The target was the HD domain of the deoxynucleoside triphosphate triphosphohydrolase sahd-1 from Caenorhabditis elegans.

Target sequence: RFVHSLGTFSLAYALVDKLRHSQPSLNITESDLICTSVAALLHDVGHGPFSHLFDGEFAKRNGSRFKHEDMSILIIKKIMNKPEIKSEFACILGETDEEYAKSVTLITELISGKPFDFQDMDGFKDLPADVREETVKNEWAIIGCGPEKSFLFDVVSNSYNGHDVDKMDYL

Starting nanobody, numbered sequentially along the chain: QVQLVESGGGMVQPGGSLRLSCAASGFTFGYYLMSWVRRAPGKGPEWVSDIFGRSGNTYYADSVKGRFTISRDNAKNTLYLQMNSLKPEDTALYYCVKTDELYDPDSYSWGQGTQVTVSS

A model of the two together, with the target as the first chain:
């Protein structure tokens, strides 16, 4: 589990860094690189037994546990906003609270494995085409990157699935 | 910076309904867990309901489950609470709350509240 998490960080980092150097037109930033790598690392926190470490603190207000996906988001936000963590990442992920919160949001979205699952939005497929387009644009604006960087989601997903890394070459 | 403005409160008879609204600004609404919290006269704050921004999952206090429905419209930056089958014990000042990821109540952003009064 721990060894797997370190491997997924290294794999995500190496892949995005390789893309950054070989395809400058993708405009991959240091923030993109770090957000992707941290998302790969923290995926195990959200899908492993670590969620039980937070059950008492987060469950008190409902008298029951939050769903696993919601617990993962809260755990990740709690980790990234610890003062010692935030001070380490602020120079890359954002010096202002707003910029940093945007980066943390990208991390949580990358862990979810999809840019935004429009299939789960009630009535999305029934919307007029122009409304669908505006909805997609607004959702991307919320996370602070555009659909042209949707490949970052695939990198994170492939990094923790344990698939053949030789076949994840986007170059 | 952060602004939360509640509306929709009023007086209603037992068994009646009200819909509360909360207009949010000054932050990216869809990122955050949003909550309704109420304060009855002479009592401390009581959590009512939560809704997660991205998952849309909802959670309710046992005292309101089945009667209240929390919802949000992320495109309009608006949080809602539909209150049905209202009881006198629901009389309270209802607050819209943006919760911090740390779940420290002192770090939450609170609206001014909207009064709900249930009496015959």
């Amino acid at each position: 589990r721990f060894v797997h998490s370190l491997g997924t960080f290294s794999l995500a980092y190496a892949l995005v860094d390789k893309l950054r150097h070989s395809q400058p037109s993708l405009n991959i930033t240091e923030s993109d690189l770090i957000c992707t790598s941290v998302a790969a690392l923290l995926h195990d926190v959200g899908h492993g037994p670590f969620s039980h470490l937070f059950d008492g603190e987060f469950a008190k207000r409902n008298g029951s546990r939050f769903k696993h996906e919601d617990m993962s988001i809260l755990i990740i936000k709690k980790i990234m906003n610890k003062p010692e963590i935030k001070s380490e990442f602020a120079c890359i992920l954002g010096e202002t609270d707003e910029e940093y919160a945007k980066s943390v949001t990208l991390i949580t979205e990358l862990i979810s494995g999809k840019p935004f699952d429009f299939q789960d939005m009630d009535g999305f497929k029934d919307l007029p085409a122009d409304v669908r387009e505006e909805t997609v644009k607004n959702e991307w604006a919320i996370i602070g990157c555009g659909p042209e960087k949707s490949f970052l989601f695939d990198v994170v997903s492939n990094s923790y699935n344990g698939h053949d890394v030789d076949k994840m070459d986007y170059l | 910076q952060v602004q939360l403005v509640e509306s929709g409160g009023g007086m209603v008879q037992p068994g009646g309904s009200l819909r509360l609204s909360c207009a949010a600004s000054g932050f990216t609404f869809g990122y955050y867990l949003m909550s309704w919290v109420r304060r009855a006269p002479g009592k401390g704050p009581e959590w009512v309901s939560d809704i997660f921004g991205r998952s849309g999952n909802t959670y309710y206090a046992d005292s309101v489950k089945g009667r209240f429905t929390i919802s949000r419209d992320n495109a309009k930056n608006t949080l809602y609470l539909q209150m049905n089958s209202l009881k006198p014990e629901d009389t309270a000042l209802y607050y819209c709350v943006k919760t911090d990821e740390l779940y420290d109540p002192d770090s939450y952003s609170w609206g001014q509240g909207t009064q709900v009064t249930v009496s015959s």

All structures and outcomes here were computed, and statements about binding describe predicted interface quality, untested by experiment.

## Mutant 1

The first mutant carried p.Asp50Asn/p.Tyr59Ile in CDR2. Binder Asp50 had formed a salt bridge with target Arg61, while Tyr59 had rested against target Asn62 and Phe66 and hydrogen-bonded to Asp70 and the Lys67 backbone.

The predicted grip of this variant on the target loosened greatly, and the starting design remained the incumbent. No reliable binding arrangement emerged. Losing a charge and an aromatic hydrogen-bonding group together probably undermined CDR2.

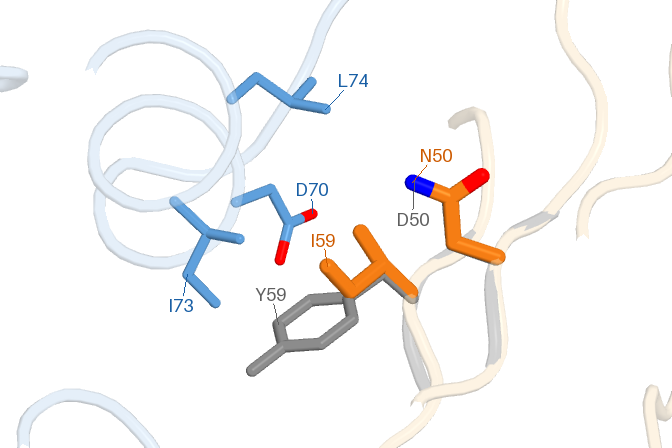
Mutations p.Asp50Asn/p.Tyr59Ile, with the old binder overlaid on the new pose, showing old side chains in gray, new ones in orange and target Asp70, Ile73 and Leu74 in blue. Dashes in these pictures mark polar contacts in a single prediction; the text goes by what most predictions agree on, which may be fewer bonds.

## Mutant 2

Before p.Asn57Arg/p.Tyr103Asp, binder Asn57 had touched target Lys67 and hydrogen-bonded to Glu69 and Asp70. Tyr103, in CDR3, had lain against target Phe58 and Leu74.

The predicted consequence was weakened binding, and the pair was dropped. In an altered pose, Arg57 paired with target Asp70 but approached the like charge of Lys67, while Asp103 bridged to target Arg61 and Lys78 but left Leu74. Repulsion and lost hydrophobic contact may have outweighed the new salt bridges.

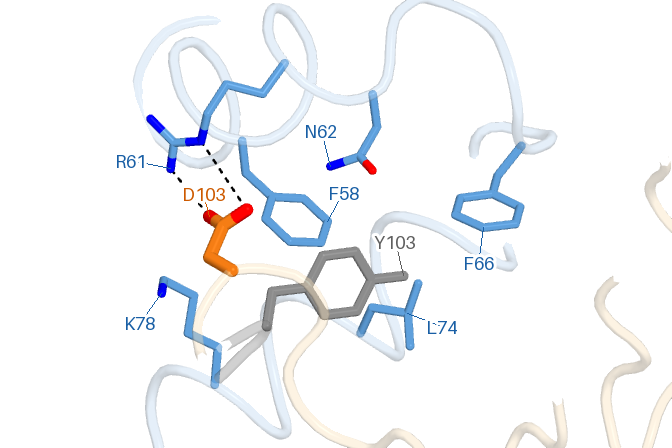
Mutation p.Tyr103Asp among target Phe58, Arg61, Leu74 and Lys78.

## Mutant 3

The mutation p.Thr28Gly removed a CDR1 side chain that had only grazed target Ile142.

With glycine introduced, the computed affinity held steady, and the incumbent stood. Gly28 remained marginal, and the binder resettled with some exchange of polar contacts elsewhere. The threonine apparently contributed little in this background.

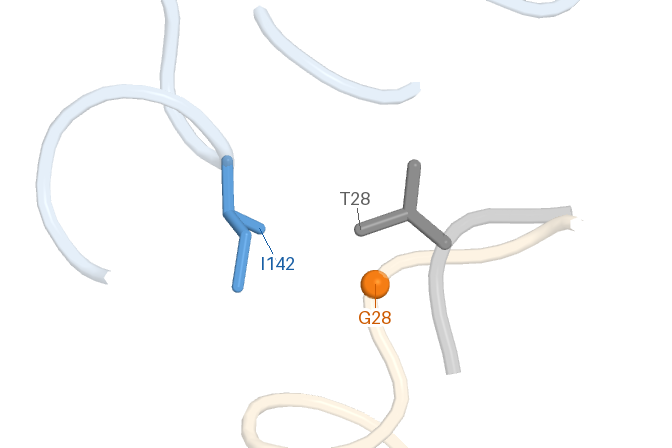
Mutation p.Thr28Gly beside target Ile142.

## Mutant 4

Both mutations in p.Tyr103Phe/p.Tyr108Arg lay in CDR3, where Tyr103 had met target Phe58 and Leu74, and Tyr108 had scarcely reached target Arg61.

The prediction showed no appreciable change from the incumbent, which was retained. The binder moved, placing Phe103 against target Phe58, Ala59, Met71 and Lys78, while Arg108 found no lasting partner. The hydroxyl at binder position 103 seemed dispensable.

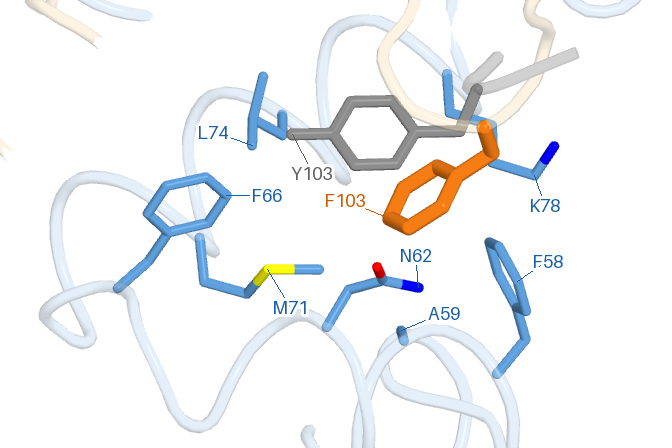
Mutation p.Tyr103Phe with target Phe58, Ala59, Met71 and Lys78.

## Mutant 5

The pair p.Phe52Ile/p.Asn57His altered CDR2. Phe52 had covered target Phe66, Asp70 and Leu74, and binder Asn57 had hydrogen-bonded to target Glu69 and Asp70.

These mutations yielded a binder predicted to be looser, and were set aside. In the displaced complex, Ile52 kept target Phe66 and Asp70 but lost Leu74, and His57 held only target Asp70. Binder Arg54 also lost its salt bridge to target Glu139. Either mutation could have been responsible.

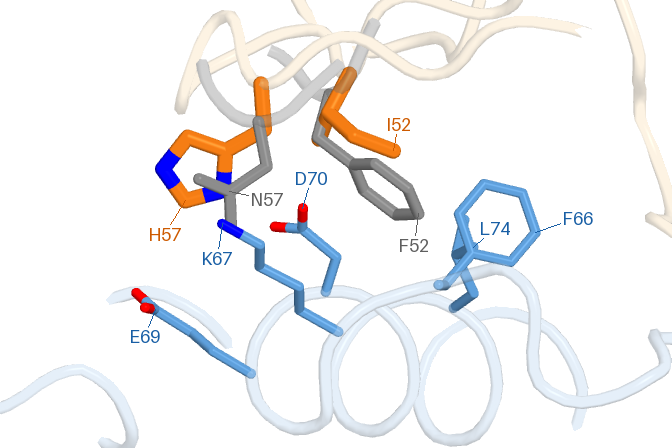
Mutations p.Phe52Ile/p.Asn57His facing target Phe66, Glu69, Asp70 and Leu74.

## Mutant 6

In p.Tyr103Phe/p.Tyr108Glu, the binder ring beside target Phe58 and Leu74 again lost its hydroxyl, and the tyrosine skirting target Arg61 became acidic.

The modelled grip neither tightened nor loosened, so the incumbent stayed. Phe103 met target Phe58 and Arg61 in an adjusted pose, and Glu108 made no stable contact. Since either charge was tolerated, binder position 108 probably lay outside the working interface.

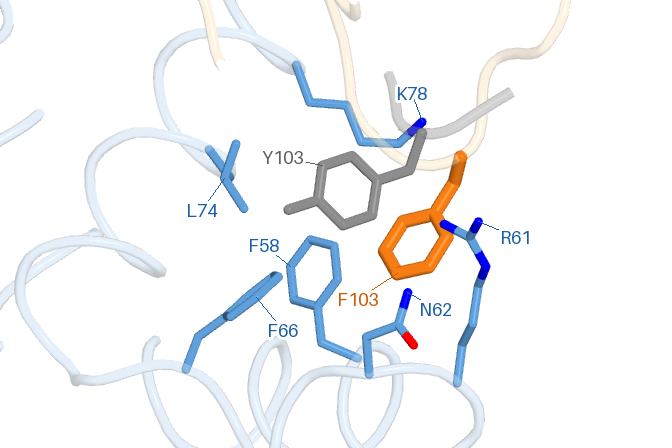
Mutation p.Tyr103Phe near target Phe58, Arg61 and Leu74.

## Mutant 7

The mutation p.Tyr59Thr shortened the CDR2 residue that had touched target Asn62 and Phe66 and hydrogen-bonded to Asp70 and the Lys67 backbone.

The computed consequence was weakened binding, and tyrosine was kept. As the binder repositioned, Thr59 contacted target Arg65 and Phe66 but reproduced none of those hydrogen bonds. Threonine also bears a hydroxyl, but presumably could not deliver it as far as the aromatic ring did.

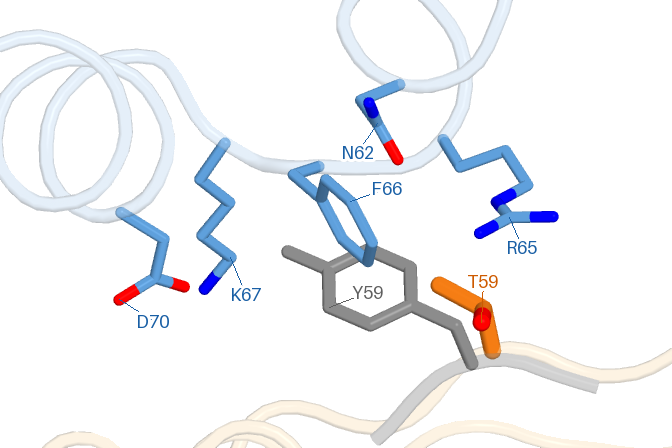
Mutation p.Tyr59Thr with target Arg65, Phe66, Lys67 and Asp70.

## Mutant 8

The pair p.Leu102Tyr/p.Tyr103Phe changed adjacent CDR3 residues. Leu102 had leaned on target Lys78 and Asn81, and Tyr103 on target Phe58 and Leu74.

With both introduced, the predicted affinity rose, and this mutant became the incumbent. Tyr102 occupied a different site from the leucine, among target Phe58, Arg61, Phe66 and Leu74, while Phe103 met target Phe58, Leu74 and Lys78. Fuller aromatic coverage of this largely hydrophobic patch was the likely benefit. Phe103 had brought no gain in earlier pairings, which pointed tentatively to Tyr102.

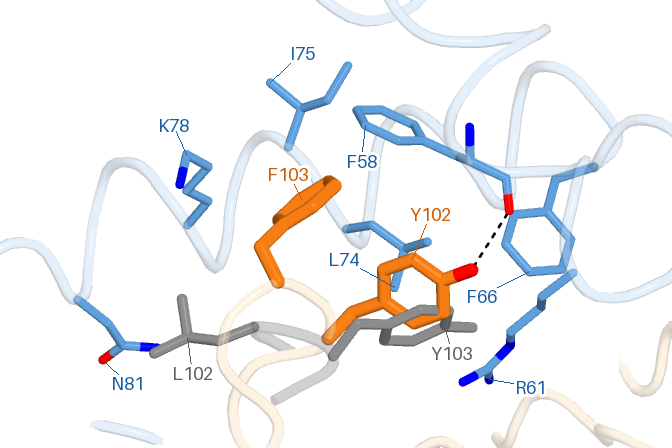
Mutations p.Leu102Tyr/p.Tyr103Phe among target Phe58, Arg61, Phe66, Leu74 and Lys78.

## Mutant 9

The mutation p.Leu33Val trimmed a CDR1 residue in faint contact with target Leu74.

It yielded a binder predicted to match the incumbent, and was not adopted. Val33 brushed the same target residue just as lightly, suggesting that there had been little packing to lose.

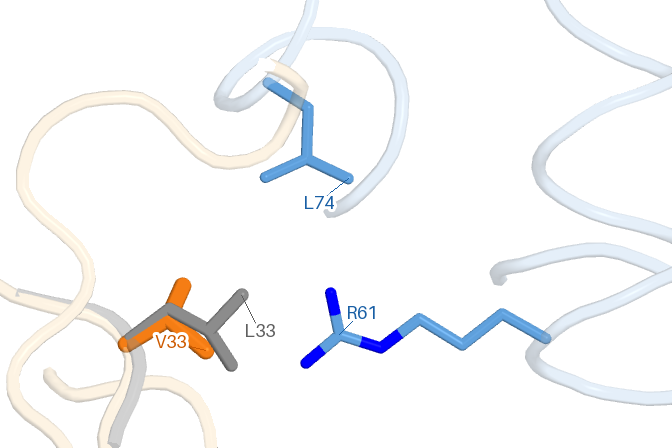
Mutation p.Leu33Val near target Arg61 and Leu74.

## Mutant 10

With p.Tyr102Phe, the CDR3 ring lodged among target Phe58, Arg61, Phe66 and Leu74 lost its hydroxyl.

Predicted binding was essentially unchanged from the incumbent, which kept its tyrosine. Phe102 reached the same partners, implying that the ring did most of the work at this position.

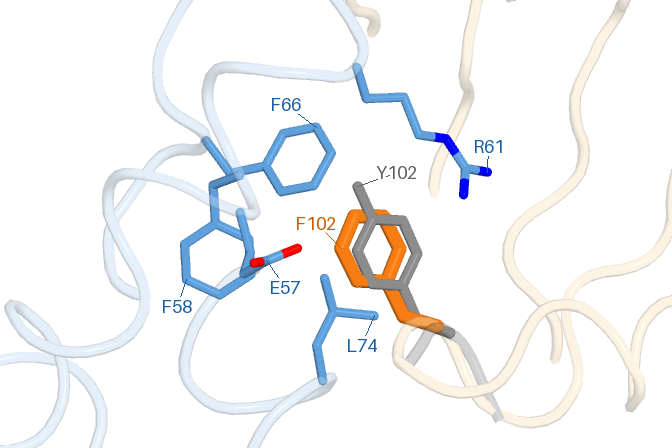
Mutation p.Tyr102Phe among target Phe58, Arg61, Phe66 and Leu74.

## Mutant 11

The mutation p.Tyr32Phe made the same chemical change in CDR1, where Tyr32 had lightly touched target Lys77, Glu98 and Ala101.

It yielded a looser binder in the prediction and was discarded. Phe32 had no persistent contact, the binder moved, and its Thr28 lost a hydrogen bond to target Glu98. The hydroxyl may have helped seat CDR1 against this polar surface, although its sparse contacts did not fully explain the loss.

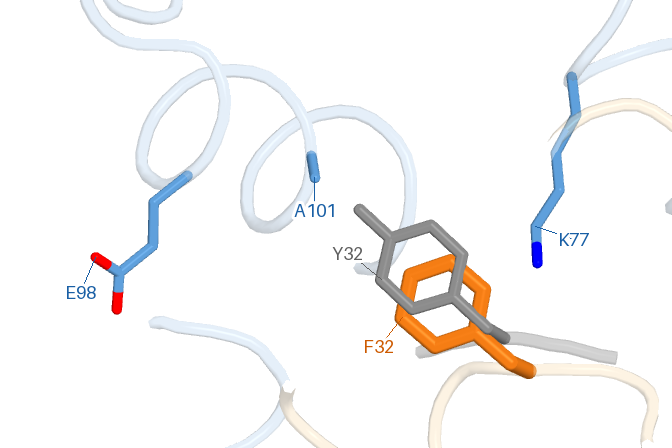
Mutation p.Tyr32Phe opposite target Lys77, Glu98 and Ala101.

## Mutant 12

The mutation p.Gly30Val added a side chain in CDR1, where glycine had only just reached target Ile142.

The predicted grip tightened, making this mutant the incumbent. Val30 settled against target Ile142, although binder Arg54 lost some packing with target Glu109. A small branched hydrocarbon probably suited the site by covering nonpolar surface that glycine had left open.

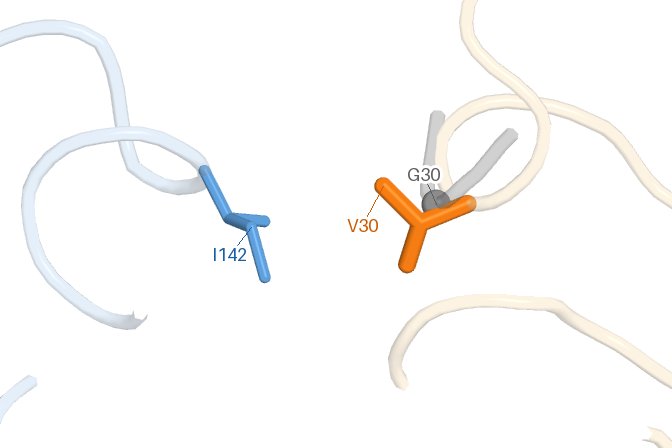
Mutation p.Gly30Val beside target Ile142.

## Mutant 13

In p.Phe29Leu/p.Glu101Asp, the CDR1 phenylalanine had lacked a regular target partner, and the CDR3 glutamate had lain along target Lys78.

The expected consequence was preserved binding, and the incumbent stood. Leu29 stayed off the target, while Asp101 formed a salt bridge with target Lys78. Exposed ion pairs often barely repay the cost of shedding water, which may explain the lack of net gain.

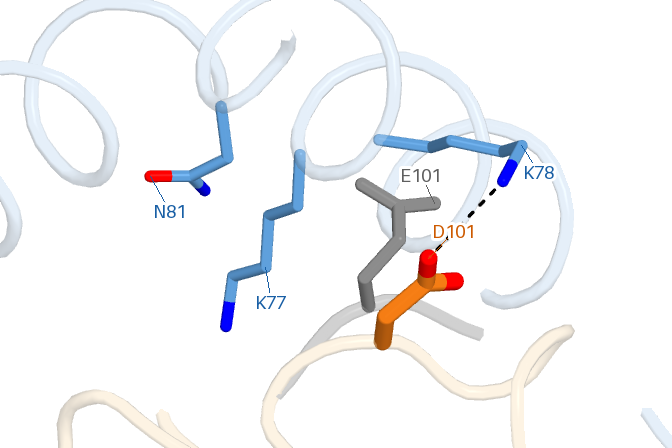
Mutation p.Glu101Asp with target Lys77, Lys78 and Asn81.

## Mutant 14

The pair p.Val30Ala/p.Tyr102Val reduced two binder side chains. Val30 had contacted target Ile142, and Tyr102 had spanned target Phe58, Arg61, Phe66 and Leu74.

With these introduced, the computed affinity fell, and neither was kept. Ala30 still reached target Ile142, but Val102 retained only target Arg61 and Leu74. Lost aromatic packing was a plausible cause, though a cost from the alanine could not be excluded.

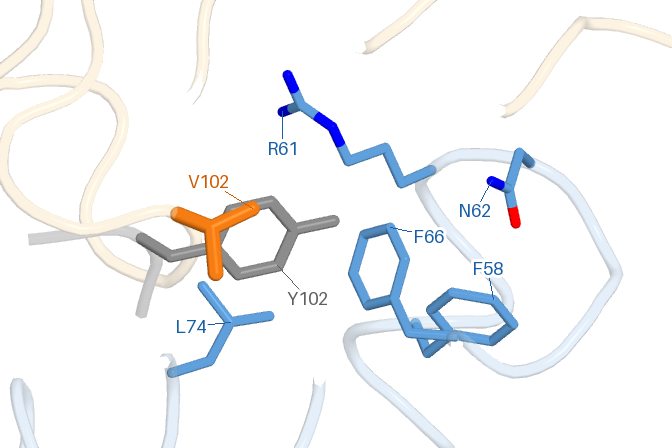
Mutation p.Tyr102Val facing target Phe58, Arg61, Phe66 and Leu74.

## Mutant 15

The mutations p.Phe52Lys/p.Tyr59Arg placed positive charges in CDR2. Both original rings had contacted target Phe66 and Asp70, with Phe52 also covering target Leu74 and Tyr59 hydrogen-bonding to target Asp70 and the Lys67 backbone.

The prediction marked a severe regression from the incumbent, which was retained. The complex was too uncertain for new contacts to be assigned. Despite the nearby acid, flexible cations probably could not replace the rings against a partly hydrophobic surface.

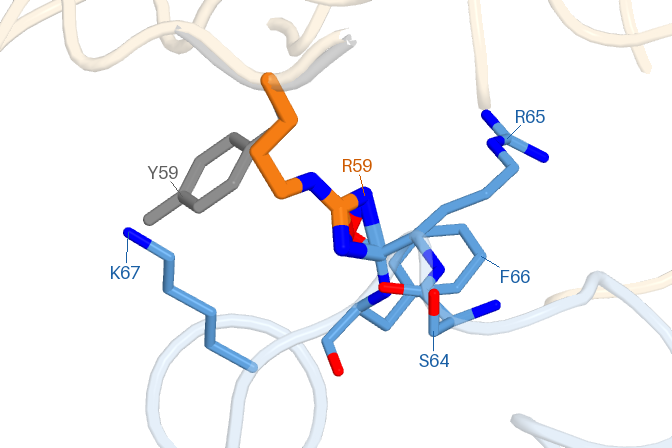
Mutation p.Tyr59Arg, with the old binder overlaid on the new pose, near target Ser64, Arg65, Phe66 and Lys67.

## Mutant 16

The reversion p.Phe103Tyr restored a hydroxyl to the CDR3 ring that by then touched target Phe54, Phe58, Leu74 and Lys78.

It yielded a binder computed to be equivalent to the incumbent, and Phe103 stayed. Tyr103 lay against target Phe58 and Lys78 and hydrogen-bonded to the latter. Because either ring served, the gain in mutant 8 was best attributed to binder Tyr102.

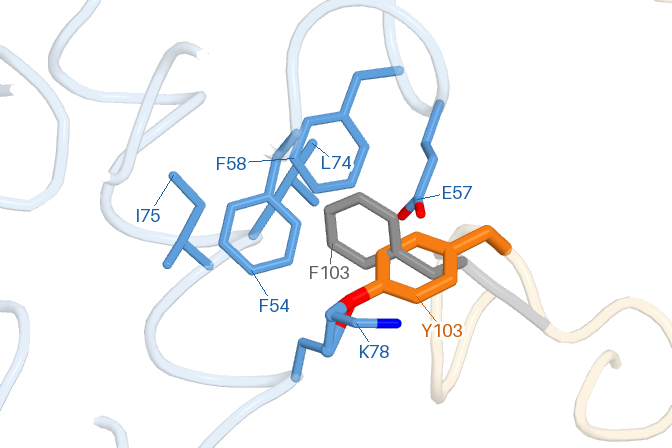
Mutation p.Phe103Tyr among target Phe54, Phe58, Leu74 and Lys78.

## Mutant 17

The pair p.Phe29Leu/p.Phe52Ile recombined earlier mutations. Binder Phe29 had made no consistent contact, whereas Phe52 had covered target Phe66, Asp70 and Leu74.

The modelled grip tightened slightly, and this mutant became the incumbent. Leu29 remained off the target, and Ile52 contacted target Asp70 and Leu74. In the rearranged complex, binder Leu33 and Asp50 took up target Phe66, and Asp50 paired with target Arg65, while binder Trp47 and Ser55 lost contacts. The small gain may have come from this reseating, and could not be assigned to either mutation alone.

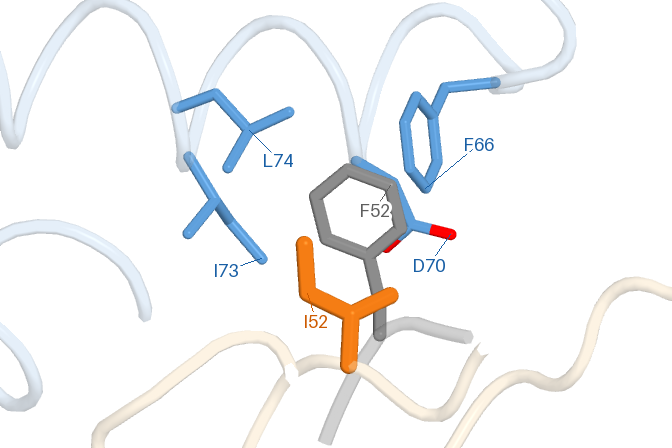
Mutation p.Phe52Ile with target Phe66, Asp70, Ile73 and Leu74.

## Mutant 18

Within CDR3, p.Thr99Ile/p.Tyr102Val replaced a threonine with no lasting target contact and the tyrosine then resting on target Phe66 and Leu74.

The predicted consequence was weakened binding, and the incumbent remained. Ile99 found no partner, Val102 kept only target Phe66, and binder Ile52 and Phe103 also withdrew from target Leu74. As in mutant 14, valine seemed too small for the patch, although it was never tested alone.

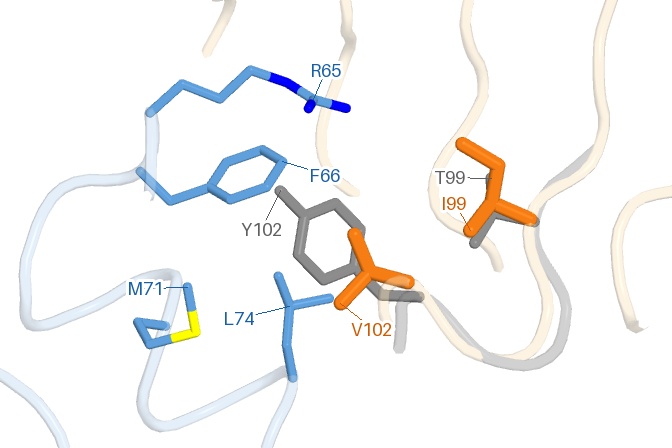
Mutations p.Thr99Ile/p.Tyr102Val near target Arg65, Phe66, Met71 and Leu74.

## Mutant 19

The mutation p.Arg54Tyr replaced a CDR2 arginine that had lain against target Phe116 and Ile142 and formed salt bridges with Glu109 and Glu139.

With tyrosine introduced, the predicted affinity fell slightly, and arginine was kept. Tyr54 spread over target Thr105, Glu109, Phe116, Glu139, Ile142 and Ile143 and hydrogen-bonded to the Glu139 backbone. Broader packing apparently did not quite make up for the lost charge pairing.

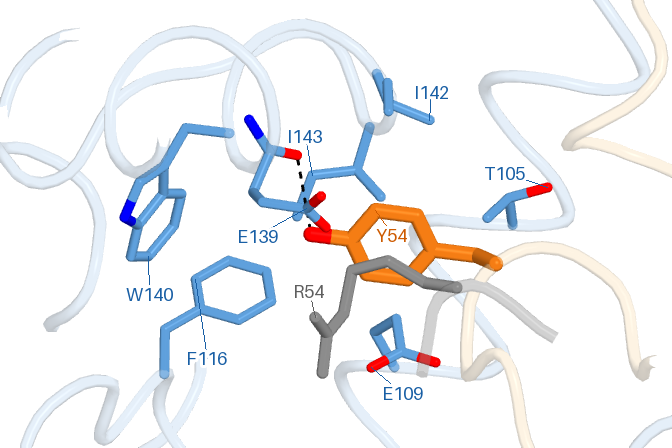
Mutation p.Arg54Tyr among target Glu109, Phe116, Glu139 and Ile142.

## The final design and the target's preferences

The best design was mutant 17, which differed from the start by p.Phe29Leu/p.Gly30Val/p.Phe52Ile/p.Leu102Tyr/p.Tyr103Phe. Its predicted binding was far better than that of the starting nanobody, and its interface was modelled with confidence.

Final sequence: QVQLVESGGGMVQPGGSLRLSCAASGFTLVYYLMSWVRRAPGKGPEWVSDIIGRSGNTYYADSVKGRFTISRDNAKNTLYLQMNSLKPEDTALYYCVKTDEYFDPDSYSWGQGTQVTVSS

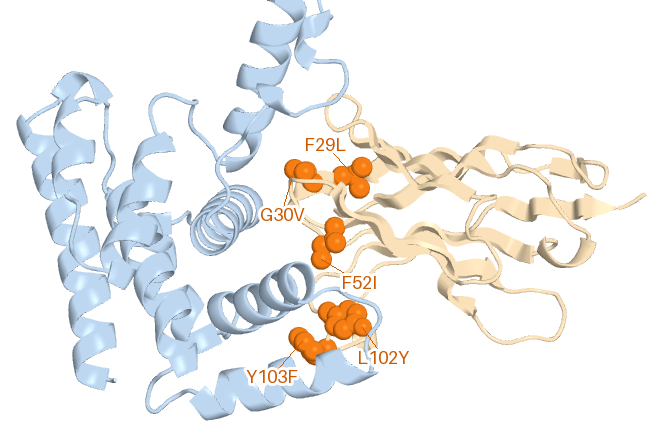
The whole final complex, with the target in pale blue, the binder in pale orange and side chains that differ from the start as orange spheres.

The predictions favored aromatic residues at binder positions 102 and 103, covering the target's hydrophobic surface around Phe58, Phe66 and Leu74. Tyrosine and phenylalanine served about equally at either position. Binder position 52 accepted phenylalanine or, depending on context, isoleucine, and position 30 did better with valine than glycine against target Ile142.

Around this packing, the favored designs kept polar anchors: Tyr59 for target Asp70 and the Lys67 backbone, and Arg54 for target Glu109 and Glu139. They also kept Asn57 for target Glu69 and Asp70, and Asp50 for target Arg61 or Arg65, though neither was mutated alone. Binder Tyr31, never varied, engaged target Lys77, Thr105 and Ile142, and its neighbor at position 32 was better as tyrosine than phenylalanine.

The predictions argued against shortening binder Tyr59 and, on the evidence of paired mutations, against valine at 102, aspartate at 103 and positive charges at 52, 57 and 59. Added salt bridges were no guarantee of improvement, and the clearest predicted gains came from covering nonpolar target surface while leaving the polar anchors in place.